Substitutions in a minibinder against the 3-isopropylmalate dehydratase small subunit

The target is the 3-isopropylmalate dehydratase small subunit.

Target sequence: MERLDRLESPALPVAIVNCDTDQILPAQYLQKLRSENFGPFLFRQLRFRDDGSEVEDFVLNRAPYRAARVLVADRNFACGSSREHAVWALYDYGFRVVIAPSFGDIFFANSLKNGLLPIVLPQQVVSAELEALARNPGAMIAVDLPEQTVRLSGGAIHSFEVNAFAKRCLLSGLDELGYTLAHSDEIDAFEARYESGR

Starting binder: GKNEKKAKKLSKIIKSLFEEINVLLEEHKKTSDGKEEIFRSIKGLFDKFLYYFNKLKDVKVDPQIIKNIKLQARLLRMFLIKDIEEIQ

The predicted pose of the binder on its target:
């Protein structure tokens, strides 16, 4: 997966309270393998009509928002049944950060495992940002993972929490196995020294 | 089959323990107060990790999966020993 360090990007406002995993990735795509690109299926029923044409009013179909790598959502984003595929759809489309007042518990954990950074900010802060982004298409959000800060479109800076292991994996672009393999030489040297020094 | 479901369940538990241990290892580095309690928790979780890994070995699984988890166990053991040595 791609490294995440610092990111400045247009942000997509998805002002949907309780946006569930079926809205993010419809159930009909759950049998597909991870090797497939899930980006086309992101918000499929909101983005496209049955004939495949775009729903013009859906925010992701508008030019300034198409390039967004940051998504700002309302409370309880990705609620409902567990679907790691929803995370795959967001990531494969190009998103690296999701900001919301709260997330479905399983989505939060799955995001971190898949290189997607979930950021929790207070409800009032997120509500104001959703309105600001809707009024100002193309407005930028800047995320600094090393410092654990986010600068919202109006310039306000907020801190966020992320567990240290997830942070290291995101910065490195490594999953758990990749992280472990990166230590192989160190492990070998340690074991050789430890056994000989006993 | 039934072995495949058991292997998936065990692998999920092992993966969760690996994540939790690493989170606590990072907390152990940052904390000046309560280090012994955090370390005792890490050691208990590592014992569970090894317990479930041994159960997974009894199931017919891809040898590469066993090899990968063995490397994870070696990494965690190294970190535990290094943390003890740095405290002293």
């Amino acid at each position: 997966m791609e490294r995440l360090d610092r990111l400045e990007s247009p942000a997509l406002p998805v002002a949907i309270v309780n946006c569930d995993t079926d809205q993010i990735l419809p159930a009909q795509y759950l049998q597909k393998l991870r090797s497939e690109n899930f980006g086309p299926f992101l918000f499929r029923q909101l983005r496209f009509r049955d004939d495949g044409s775009e729903v013009e009013d859906f925010v992701l179909n508008r030019a300034p928002y198409r390039a967004a790598r940051v998504l700002v959502a309302d409370r309880n984003f990705a609620c409902g049944s567990s679907r790691e595929h929803a995370v795959w759809a967001l990531y494969d489309y190009g998103f690296r950060v999701v900001i919301a007042p709260s997330f479905g518990d399983i989505f939060f954990a799955n995001s971190l495992k898949n290189g997607l950074l979930p950021i929790v900010l207070p409800q009032q802060v997120v509500s104001a940002e959703l309105e600001a982004l809707a009024r100002n298409p193309g407005a930028m959000i800047a995320v600094d993972l090393p410092e654990q800060t986010v600068r919202l479109s109006g310039g306000a800076i907020h801190s966020f929490e992320v567990n240290a292991f997830a942070k290291r994996c995101l910065l490195s672009g490594l999953d758990e196995l990749g992280y472990t393999l990166a230590h192989s030489d160190e492990i070998d040297a340690f074991e050789a020294r430890y056994e000989s020094g006993r | 089959g039934k072995n495949e479901k058991k292997a998936k369940k065990l692998s999920k538990i092992i993966k969760s323990l690996f994540e939790e241990i690493n989170v606590l290892l990072e907390e152990h580095k940052k904390t000046s107060d309560g280090k012994e309690e955090i370390f005792r928790s890490i050691k208990g979780l590592f014992d569970k990790f090894l317990y479930y890994f041994n159960k997974l070995k009894d199931v017919k699984v891809d040898p590469q999966i066993i090899k990968n988890i063995k490397l994870q166990a070696r990494l965690l053991r190294m970190f535990l020993i290094k943390d003890i040595e740095e405290i002293q």

Every structure and binding outcome here comes from computational prediction, not measurement.

1. Does Q72→K/L75→H/K82→I in the binder leave binding unchanged? Result: No, predicted binding falls sharply. In the starting design, Q72 touches target T180, L75 nestles among target Y179, T180, H183 and I187, and K82 forms a salt bridge with target E186. The candidate cannot be placed reliably. Polar histidine may suit the leucine's niche poorly, but any of the substitutions could be responsible.

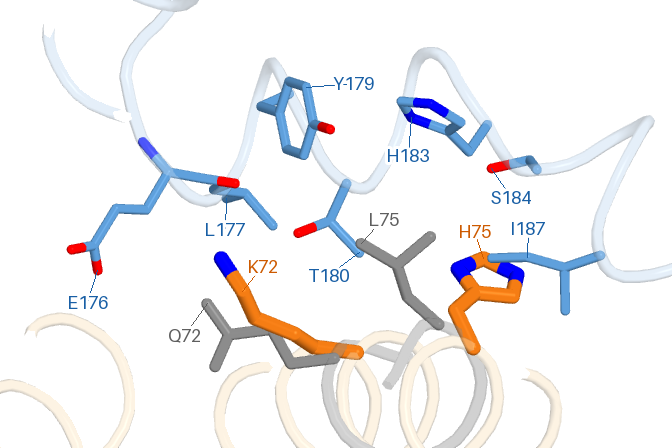
L75→H and Q72→K overlaid on the earlier pose near target Y179, T180 and H183, with old side chains gray, new ones orange and target residues blue. In every panel, a dashed line is a polar contact in that particular model; the description keeps to bonds found in a majority of the models.

2. Would K15→R/M78→S/K82→M disrupt binding to the target? Result: Yes, modelled binding is severely disrupted, and no dependable pose emerges. Binder M78 normally lies against target E186, I187 and F190. Serine is probably too small to cover that patch, and methionine at 82 cannot keep the salt bridge to E186.

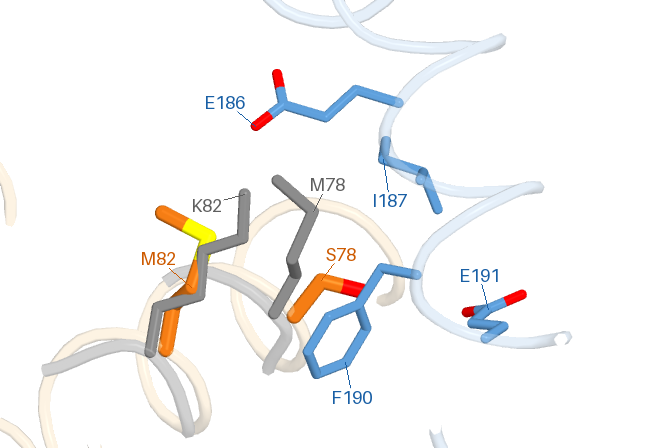
M78→S and K82→M overlaid on the earlier pose beside target E186, I187 and F190.

3. What is the verdict on N22→S: tighter, looser or the same? Result: Looser, by prediction. Binder N22, on helix 1, rests against target F165, and with serine the binder's placement becomes uncertain. The shorter side chain may fail to reach the ring.

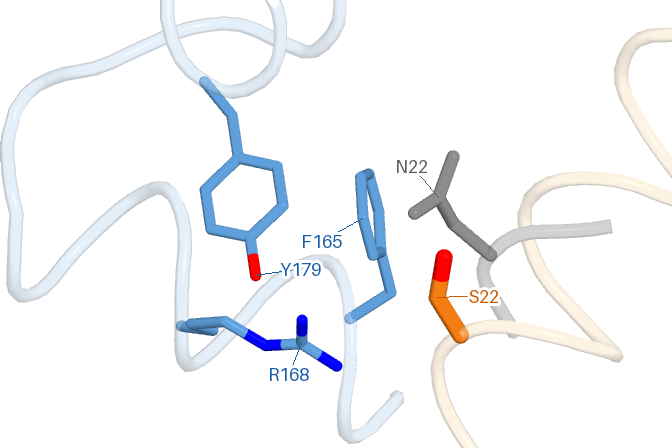
N22→S near target F165, R168 and Y179.

4. If the N22→Y/R74→L/R77→K candidate were made, would it lose grip? Result: Yes, its grip is expected to loosen greatly. Binder R74, on helix 3, forms salt bridges with target D188 and E191, while R77 leans on target Y194. The candidate has no trustworthy pose. Losing the charge at 74 is a plausible cause, though it is not tested alone.

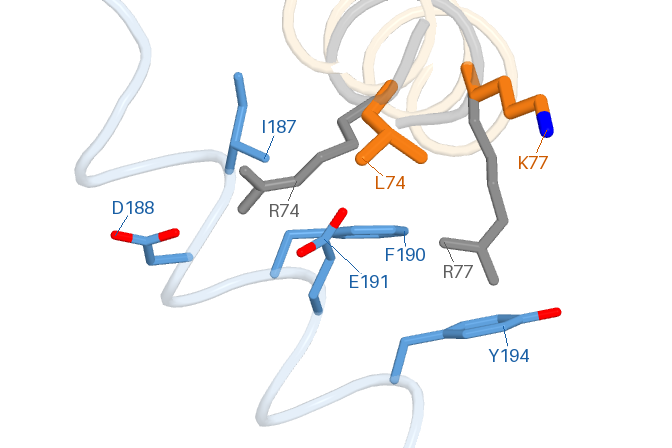
R74→L and R77→K overlaid on the earlier pose near target D188, E191 and Y194.

5. Does K6→E/K15→F/L75→F still hold the target as well as before? Result: No, its predicted hold is far weaker, with no settled pose. Binder K6 has no lasting target contact, so suspicion falls on the other substitutions. Phenylalanine cannot replace the salt bridge from K15 to target E176, and may crowd the niche of L75.

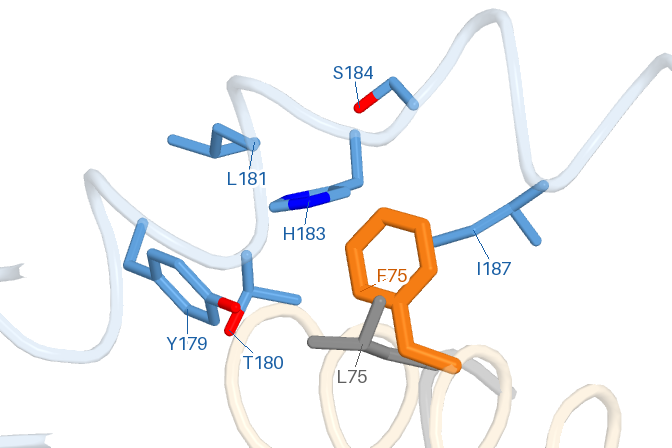
L75→F overlaid on the earlier pose among target Y179, T180, H183 and I187.

6. Does F18→G leave binding unchanged? Result: Yes, computed binding is about the same, and the starting design remains the running best. Binder F18 rests on target E176, which glycine only grazes. Some neighbouring packing also disappears, but binder Q72 gains a hydrogen bond to E176, perhaps compensating.

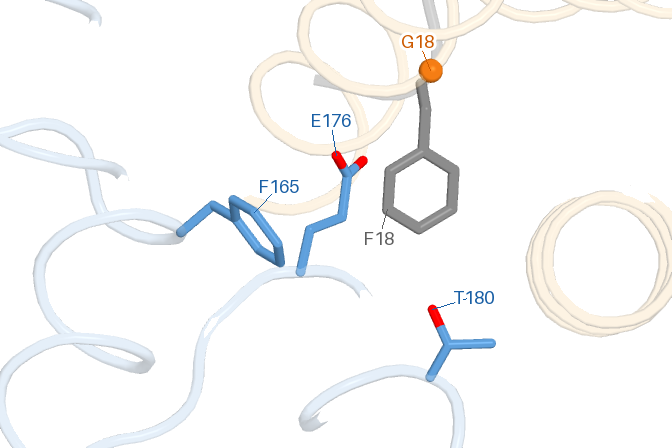
F18→G near target F165, E176 and T180.

7. Would K15→R disrupt binding? Result: No, it enhances predicted binding and becomes the running best. The contacts do not explain why: arginine still lies against target E176, but loses lysine's salt bridge and sits near the like charge of target K113. The outcome does suggest that candidate 2 suffers from its substitutions at 78 or 82.

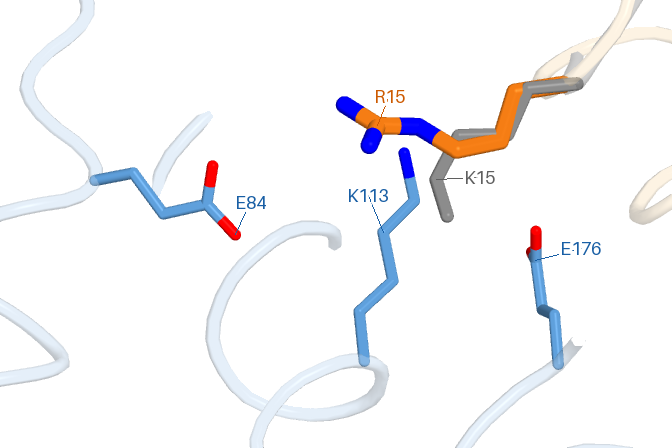
K15→R near target E84, K113 and E176.

8. Is binding tighter, looser or the same with N22→A/N68→L/R74→K? Result: Much looser, as modelled, and the pose is unresolved. In the running best, N22 touches target F165, N68 touches target L177, and R74 pairs with target D188 and E191. Lysine keeps the charge but may not span both acids as arginine does; the other substitutions could matter as much.

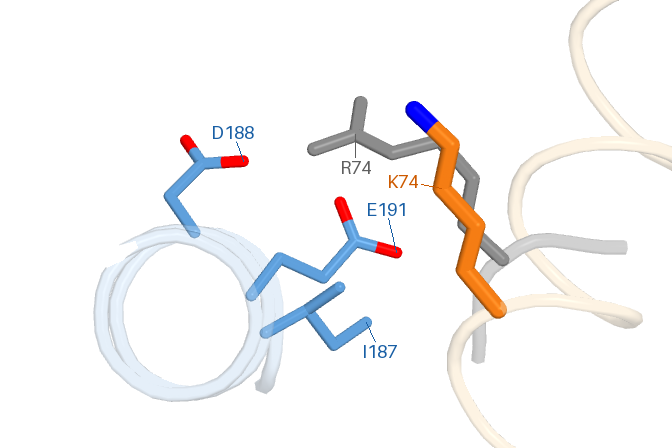
R74→K beside target I187, D188 and E191.

9. If E19→N/N22→Y/E26→N were made, would it lose grip? Result: Yes, its predicted grip loosens. Binder N19 gains a hydrogen bond to target N163, and Y22 reaches target R168 as well as F165. However, the salt bridges from E19 to target K113 and from E26 to R168 vanish, along with some nearby packing. These losses apparently outweigh the gains.

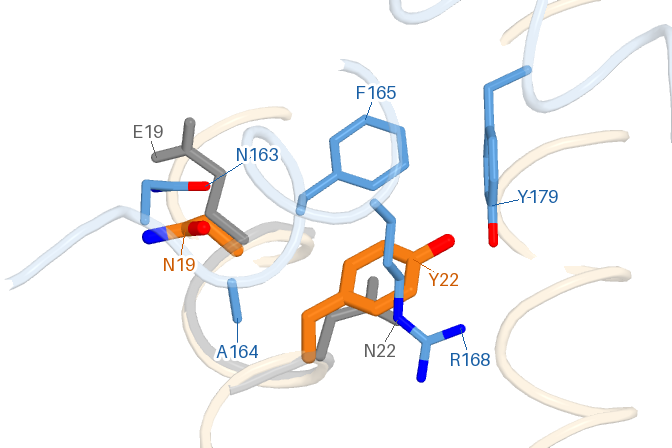
E19→N and N22→Y near target N163, F165 and R168, with the old binder overlaid on the new pose.

10. Does R15→Y/F18→K/E19→N hold on as well as the running best? Result: No, it is predicted to hold less well. All three original residues touch target E176; afterwards Y15 merely brushes it, and K18 and N19 make no consistent contact. Helix 3 gains contacts, including a salt bridge from binder R77 to target E191, but seemingly too little to offset what helix 1 gives up.

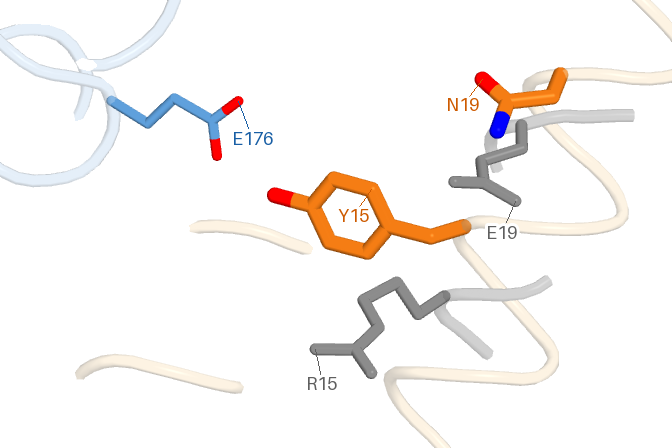
E19→N and R15→Y near target E176, with the old binder overlaid on the new pose.

11. Does F79→L leave binding unchanged? Result: Yes, essentially unchanged in the prediction, and the substitution is not kept. Binder F79 touches target H183, whereas leucine finds no regular partner. That ring contact appears dispensable in this design.

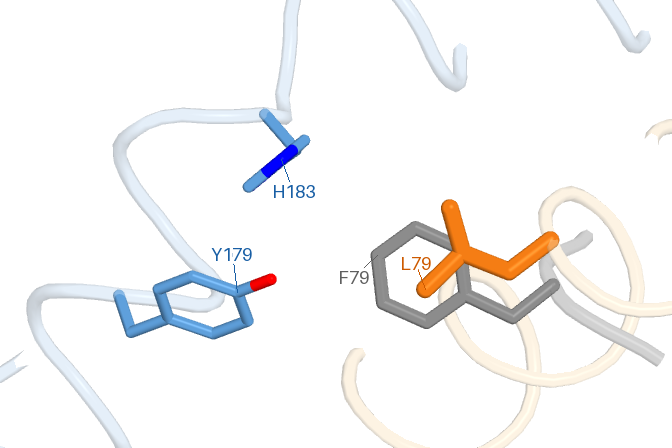
F79→L near target Y179 and H183.

12. Would E19→D/I66→G/L76→F disrupt binding? Result: No, it greatly enhances predicted binding, and all three substitutions enter the running best. Unlike L76, binder F76 reaches target F165. The shorter D19 gives up the salt bridge to target K113, escapes the like charge of target E176, and hydrogen bonds to target N163. Position 66 makes no lasting contact either way. Binder R15 also gains a hydrogen bond to N163, L75 now meets F165, and N22 shifts to target A164. Hydrophobic cover for F165 and reduced repulsion are plausible reasons, but no single substitution can be credited.

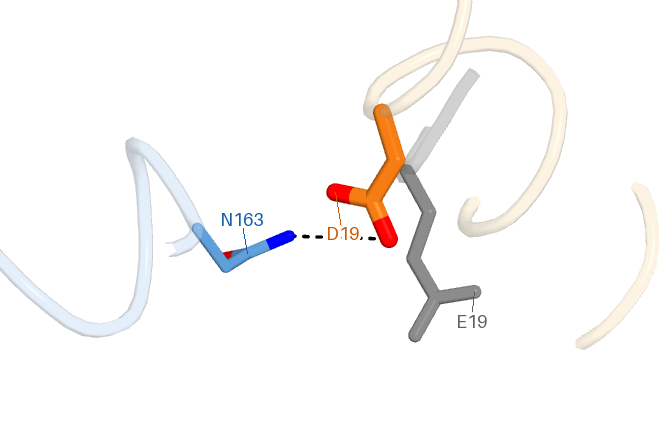
E19→D beside target N163, with the old binder overlaid on the new pose.

13. What is the verdict on R15→D/L75→V/E85→Q: tighter, looser or the same? Result: Far looser by prediction, without a reliable pose. Binder R15 now engages target N163 and F165 and forms a salt bridge with E176, which aspartate would probably repel. Valine may underfill the niche of L75. Binder E85 only skims target Y194, making it a less likely cause.

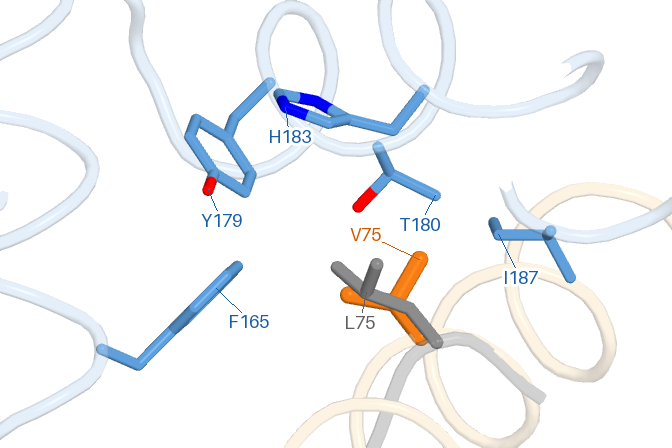
L75→V among target F165, Y179, T180, H183 and I187.

14. If Q72→M/F76→Y/E85→M were made, would it lose grip? Result: No, its modelled grip stays about the same, and the running best stands. Binder M72 settles against target E176 and T180, which glutamine only grazes, Y76 keeps the contact with target F165, and M85 has no stable partner. The extra packing brings no evident net benefit.

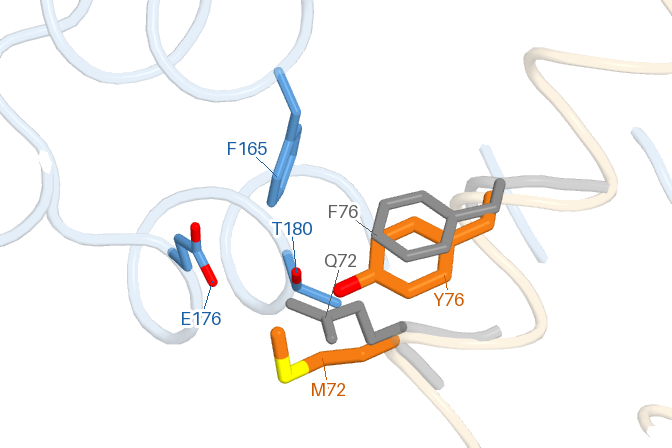
Q72→M and F76→Y near target F165, E176 and T180.

15. Does D19→N/L71→S/M78→F still hold on as well? Result: No, its computed hold is far weaker and its placement uncertain. In the running best, D19 hydrogen bonds to target N163, L71 covers target T180, L181 and I187, and M78 fits against target E186, I187 and F190. Serine probably sacrifices hydrophobic packing, and a rigid ring may fit less well than flexible methionine, though the three effects cannot be separated.

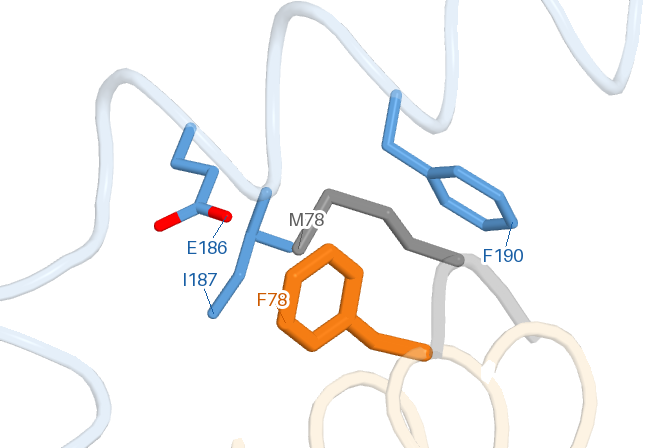
M78→F beside target E186, I187 and F190.

The best design overall is candidate 12, carrying K15→R/E19→D/I66→G/L76→F. It is predicted to bind far better than the start, with a confidently modelled interface.

Final binder: GKNEKKAKKLSKIIRSLFDEINVLLEEHKKTSDGKEEIFRSIKGLFDKFLYYFNKLKDVKVDPQIGKNIKLQARLFRMFLIKDIEEIQ

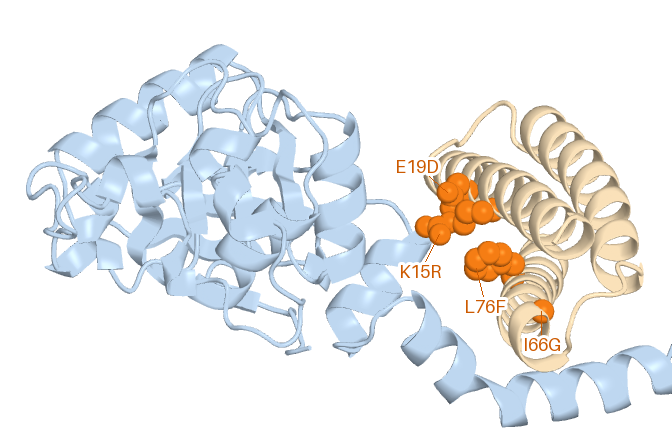
The final complex, with the target pale blue, the binder pale orange and side chains that differ from the start as orange spheres.

So what does this target want from a binder? Along binder helix 3, the predictions favor a hydrophobic stripe of L71, L75, M78 and I81 against the target's helical surface from Y179 to Y194. Positive side chains flank it: R74 and R77 meet target E191, R74 also meets D188, and K82 meets E186. Around target F165, they favor an aromatic residue at binder position 76, where tyrosine also seems tolerated. On helix 1 they favor arginine at 15 and, in combination, aspartate at 19, both hydrogen bonding to target N163.

The predictions disfavor shortening binder N22 to serine. They also argue against replacing L71, R74, L75, M78 or K82, or placing an acid at 15, although that evidence comes entirely from combined substitutions. Binder F18 and F79 look more forgiving, but each is varied alone only before it takes up its final contacts.